Client: The target is a Roadblock/LC7 domain protein from Roseobacteraceae: MIHSERLDAMRADIAGCSLVSFGDLQTALALRTSSAAPCPREKLDEIFAQAVASFAAADKLAQDMAQGGEPAEDTLVMTPRDLRVFVRSQSNGADVVCAVGDSHEAVPAMIASARELLRVAARGG
The starting nanobody is: QVQLVESGGGLVQAGGSLRLSCAASGRYFSHLSMGWFRQAPGKEREIVGAINSGGGRTYYADSVRGRVTISRDYAQNTVYLQMNSLKPEDTAVYYCAATFLSSGLALLFEALAFYWGQGTQVTVSS

Consultant: Every structure and outcome here is a computed prediction, with no measured affinity behind it.

Client: Numbering sequentially along each chain, what comes of mutating the binder's arginine 57 to glutamate, leucine 101 to methionine, leucine 105 to asparagine and alanine 111 to glutamate?

Consultant: That candidate ranks far worse than the start. Originally, Arg57 in CDR2 forms a salt bridge with target Glu70, while in CDR3, Leu101 lies along target strand residues Asp74 to Leu76 and Leu105 against target Leu61, Ala62 and Met65. No reliable pose emerges, but charge repulsion and lost hydrophobic packing are plausible causes.

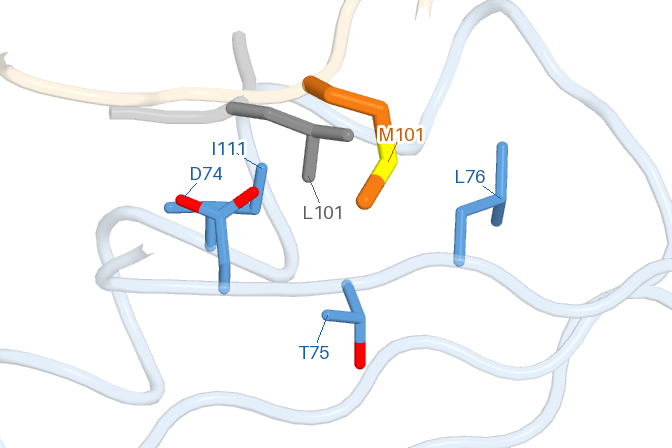
Leucine 101 to methionine, with the old side chain gray, the new one orange and target residues, including Asp74 to Leu76, blue. Only one of the repeated predictions is pictured each time, with dashes for its possible hydrogen bonds; the description keeps to bonds found in a majority of the models.

Client: What about threonine 58 to asparagine with leucine 101 to phenylalanine?

Consultant: It is predicted to bind far worse. Thr58 only grazes target Gln67, so suspicion falls on Leu101, whose place against the target strand may not fit a ring. The new contacts are uncertain.

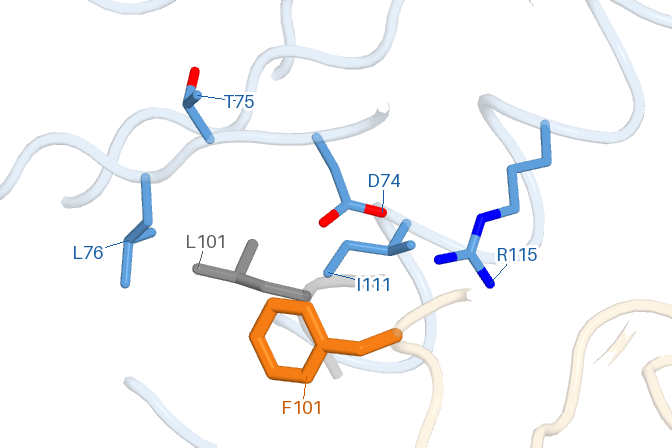
Leucine 101 to phenylalanine, beside target Asp74, Thr75 and Leu76.

Client: And phenylalanine 109 to tryptophan with tyrosine 115 to arginine?

Consultant: This CDR3 pair ranks worse. Phe109 rests on target Leu61, and Tyr115 brushes target Pro108. Without a dependable new pose, added bulk and added charge both remain possible explanations.

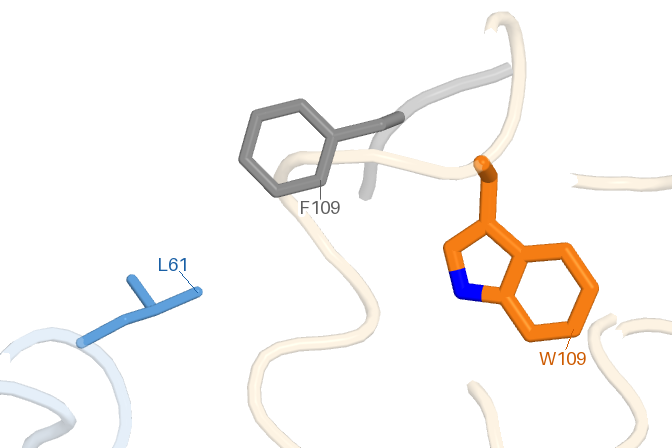
Phenylalanine 109 to tryptophan, overlaid on the earlier pose near target Leu61.

Client: How do asparagine 52 to lysine and serine 102 to tyrosine fare?

Consultant: They are computed to be unfavorable. Asn52 has no stable partner, but Ser102 makes backbone and side-chain hydrogen bonds with target Asp74. Tyrosine is probably too long to reproduce that arrangement, though its placement is unresolved.

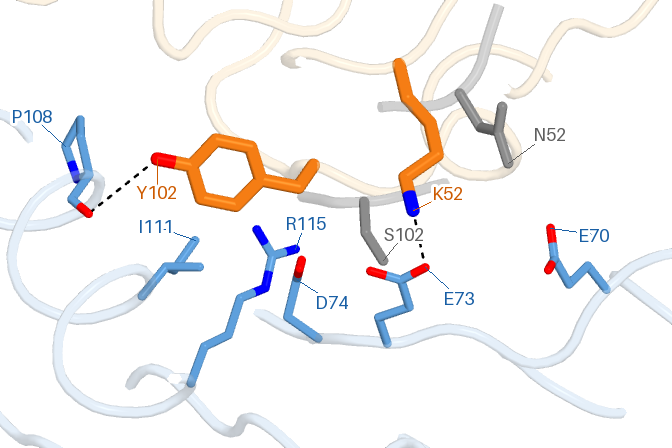
Serine 102 to tyrosine and asparagine 52 to lysine, with target Glu73, Asp74 and Arg115.

Client: What of arginine 57 to leucine with tyrosine 59 to phenylalanine?

Consultant: The candidate ranks worse and has no trustworthy pose. Leucine cannot keep the salt bridge to target Glu70, and Tyr59, which lies against target Met65 and Gln67, loses its hydroxyl. This target loop may prefer a positive charge at binder position 57 and a polar ring at 59.

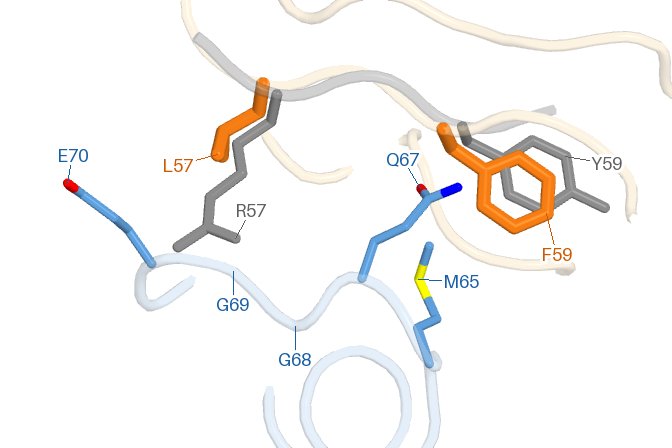
Arginine 57 to leucine and tyrosine 59 to phenylalanine, near target Met65, Gln67 and Glu70.

Client: And phenylalanine 100 to leucine with leucine 101 to tyrosine?

Consultant: Predicted binding is far worse. The ring that meets target Pro108 disappears, and an aromatic again replaces Leu101. The geometry is uncertain; crowding at the target strand would fit, but neither mutation is isolated.

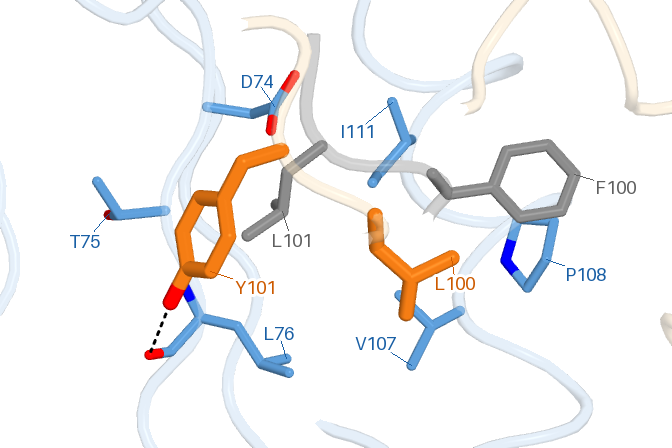
Leucine 101 to tyrosine and phenylalanine 100 to leucine, with target Asp74 to Leu76 and Pro108.

Client: What about histidine 31 to aspartate, glycine 56 to aspartate, phenylalanine 100 to tyrosine and leucine 112 to proline?

Consultant: Together they rank worse. In the start, His31 in CDR1 touches target Ala112 and hydrogen-bonds to target Arg115, while binder Leu112 skims target Leu76 and Met78. Proline might distort CDR3, but there is no reliable pose to settle the cause.

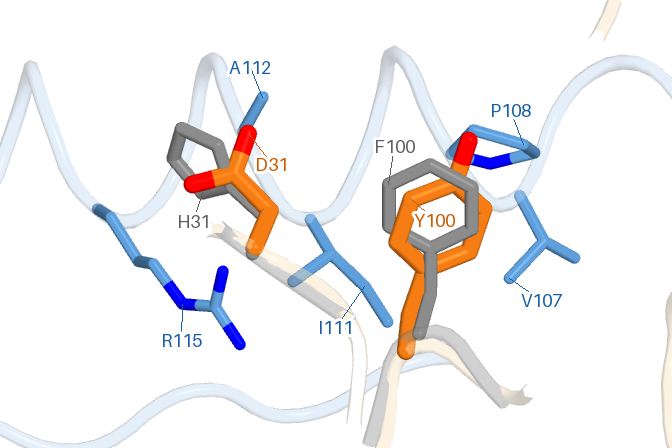
Phenylalanine 100 to tyrosine and histidine 31 to aspartate, overlaid on the earlier pose near target Pro108, Ala112 and Arg115.

Client: And leucine 105 to asparagine with phenylalanine 114 to isoleucine?

Consultant: That is computed to be strongly unfavorable. Leu105 covers a nonpolar patch around target Ala62, and Phe114 sits against target Leu76, His104 and Val107. A polar amide and a smaller branched side chain may weaken both contacts, although the new arrangement is unclear.

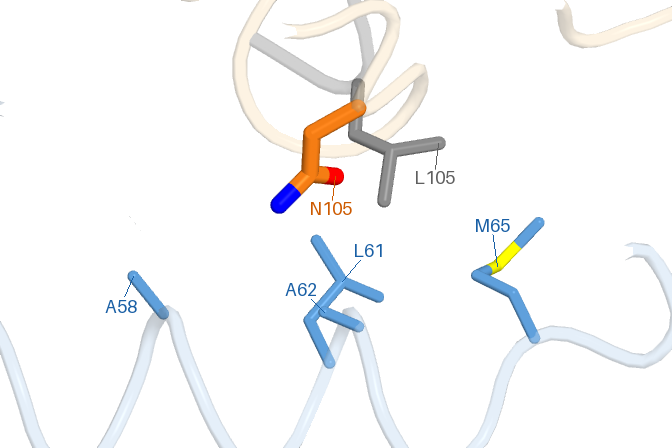
Leucine 105 to asparagine, overlaid on the earlier pose beside target Leu61, Ala62 and Met65.

Client: How about tyrosine 59 to valine with phenylalanine 114 to tyrosine?

Consultant: That candidate ranks worse than the start, which remains the current lead. There is no dependable pose, but valine offers less surface to target Met65 and Gln67, and a hydroxyl at 114 may sit poorly near target Leu76 and Val107.

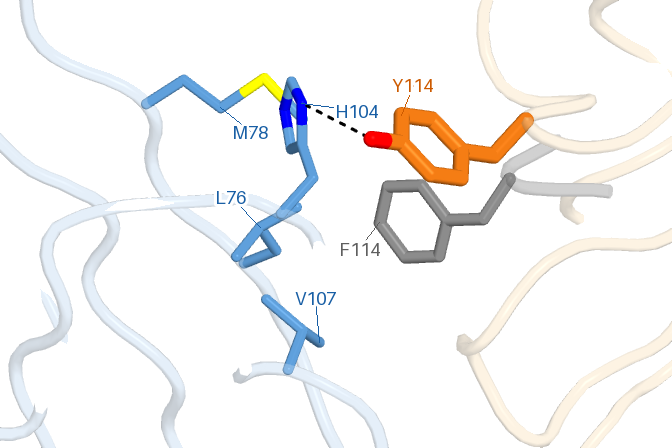
Phenylalanine 114 to tyrosine, among target Leu76, Met78, His104 and Val107.

Client: What comes of phenylalanine 100 to tyrosine with phenylalanine 109 to glutamine?

Consultant: This candidate ranks far better and becomes the current lead. Tyr100 keeps the contact with target Pro108 and adds neighboring Val107, while Gln109 gives up the packing on target Leu61. Broader coverage of the helix may help, but Tyr100 also appears in an unfavorable combination, so credit belongs to the pair.

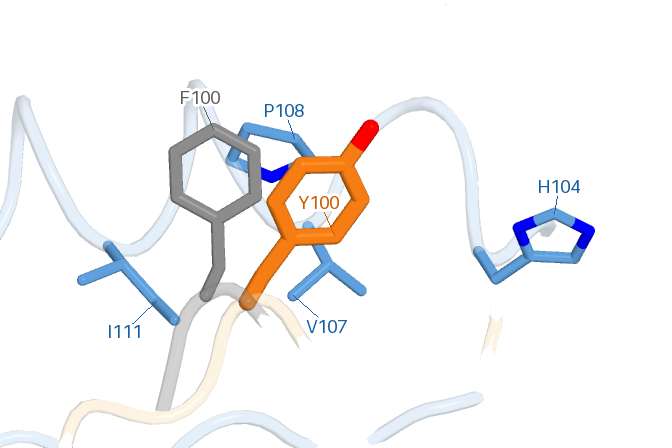
Phenylalanine 100 to tyrosine, beside target Val107 and Pro108.

Client: On the current lead, what about histidine 31 to aspartate with phenylalanine 114 to leucine?

Consultant: It is predicted to bind worse. Position 31 has no lasting contact before or after. Phe114 reaches target Met78, His104 and Val107, whereas Leu114 keeps only His104, which may explain the drop.

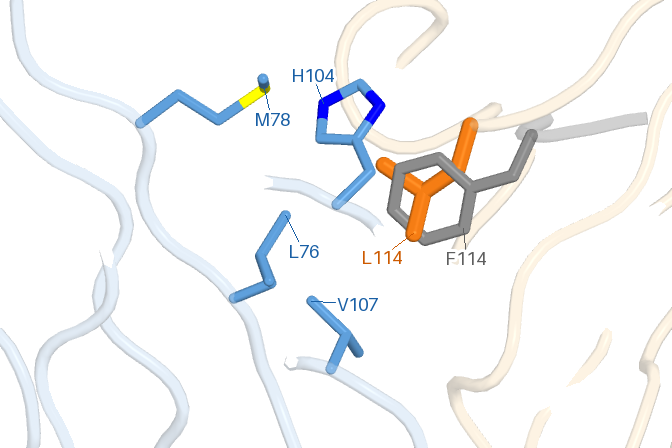
Phenylalanine 114 to leucine, with target Met78, His104 and Val107.

Client: And those same two mutations plus serine 33 to threonine and leucine 108 to valine?

Consultant: That combination ranks better, and all four enter the current lead. Leu114 now meets target Leu76, Met78 and His104, with a backbone hydrogen bond to the histidine. Val108 retains target Leu61, while Asp31 and Thr33 make little or no contact. Binder Arg65, Gln109 and Tyr115 gain contacts with target Gln67, Leu61 and His104 respectively, though Arg57 loses its salt bridge and Leu105 leaves target Leu61. The two added mutations seem to let the interface settle differently.

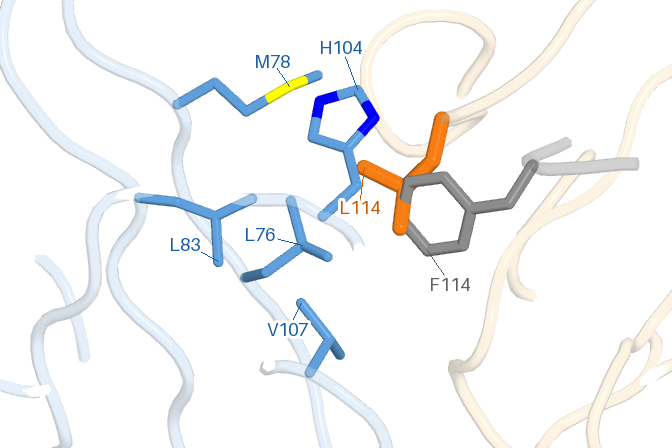
Phenylalanine 114 to leucine, with target Leu76, Met78, Leu83 and His104.

Client: How about glycine 104 to alanine with leucine 112 to asparagine?

Consultant: The pair is computed to be favorable and joins the current lead. Binder position 104 still has no stable partner, and Asn112 only grazes target Leu76, where leucine makes fuller contact. These local changes do not explain the gain, but the returning salt bridge between Arg57 and target Glu70 may contribute.

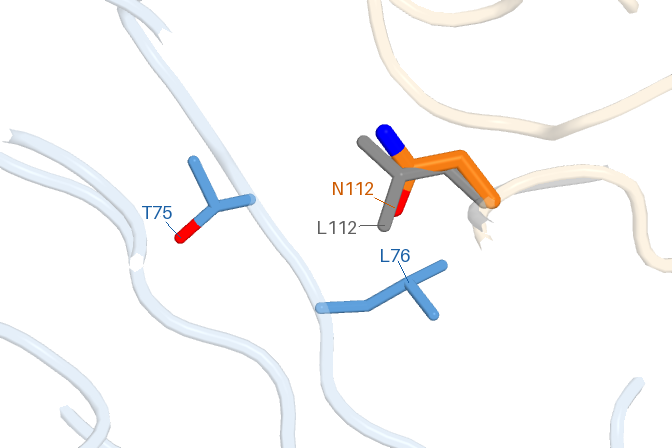
Leucine 112 to asparagine, near target Thr75 and Leu76.

Client: What of serine 102 to alanine, leucine 105 to phenylalanine, valine 108 to leucine and alanine 113 to serine?

Consultant: They rank worse than the current lead. Ala102 keeps the backbone hydrogen bond to target Asp74 but loses the side-chain one. Phe105 trades target Ala62 for Gly69, Leu108 shifts from target Leu61 to Met65, and position 113 still skims target Met78. The missing hydroxyl and the drift off the helix are both plausible costs.

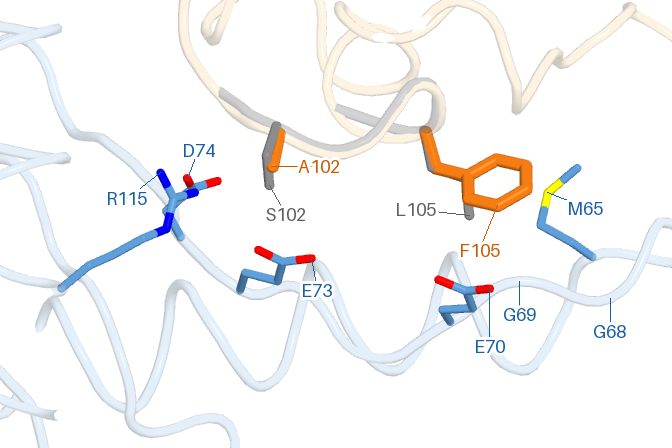
Leucine 105 to phenylalanine and serine 102 to alanine, with target Met65, Gly69 and Asp74.

Client: And asparagine 112 to tyrosine with tyrosine 115 to glutamate?

Consultant: The candidate is predicted to bind far worse. Tyr112 gains packing and a hydrogen bond to the backbone of target Leu76, but Leu114 loses target Leu76 and Met78. Glu115 scarcely reaches target His104, which Tyr115 rests against, and binder Gln1 loses its backbone hydrogen bond to target Glu105. Those losses appear to outweigh the gain.

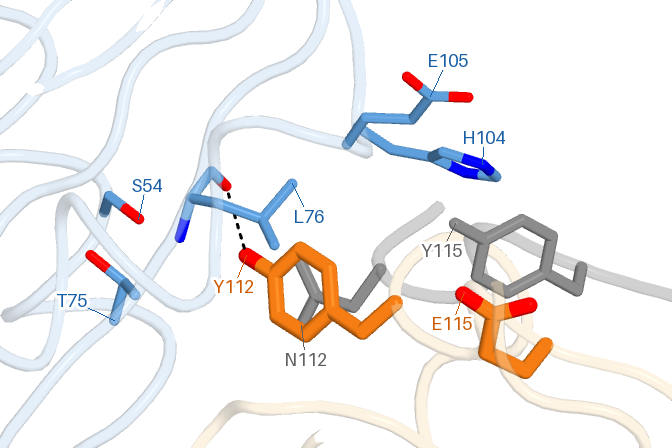
Asparagine 112 to tyrosine and tyrosine 115 to glutamate, near target Leu76, His104 and Glu105.

Client: Which design is best overall?

Consultant: The one carrying Asp31, Thr33, Tyr100, Ala104, Val108, Gln109, Asn112 and Leu114. It ranks far better than the start, with a confidently predicted interface: QVQLVESGGGLVQAGGSLRLSCAASGRYFSDLTMGWFRQAPGKEREIVGAINSGGGRTYYADSVRGRVTISRDYAQNTVYLQMNSLKPEDTAVYYCAATYLSSALALVQEANALYWGQGTQVTVSS

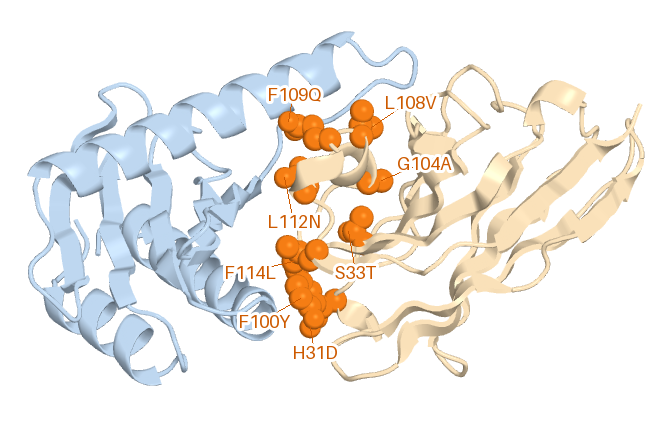
The final complex, with the target pale blue, the binder pale orange and the side chains that differ from the start as orange spheres.

Client: So what does this target want from a binder?

Consultant: The predictions favor a largely hydrophobic CDR3 face: Tyr100 on target Val107 and Pro108, Leu101 along the target strand, aliphatic side chains at 105 and 108 over target Leu61, Ala62 and Met65, and Leu114 and Tyr115 around target His104. They also favor polar anchors, with small Ser102 bonding to target Asp74, positive Arg57 pairing with target Glu70, and Tyr59 beside target Met65 and Gln67.

They disfavor combinations that replace Leu101, make 105 polar, remove those anchors or put a charge at 115. These preferences are inferred from grouped mutations, and context matters, since Leu114 appears in both a worse candidate and a better one.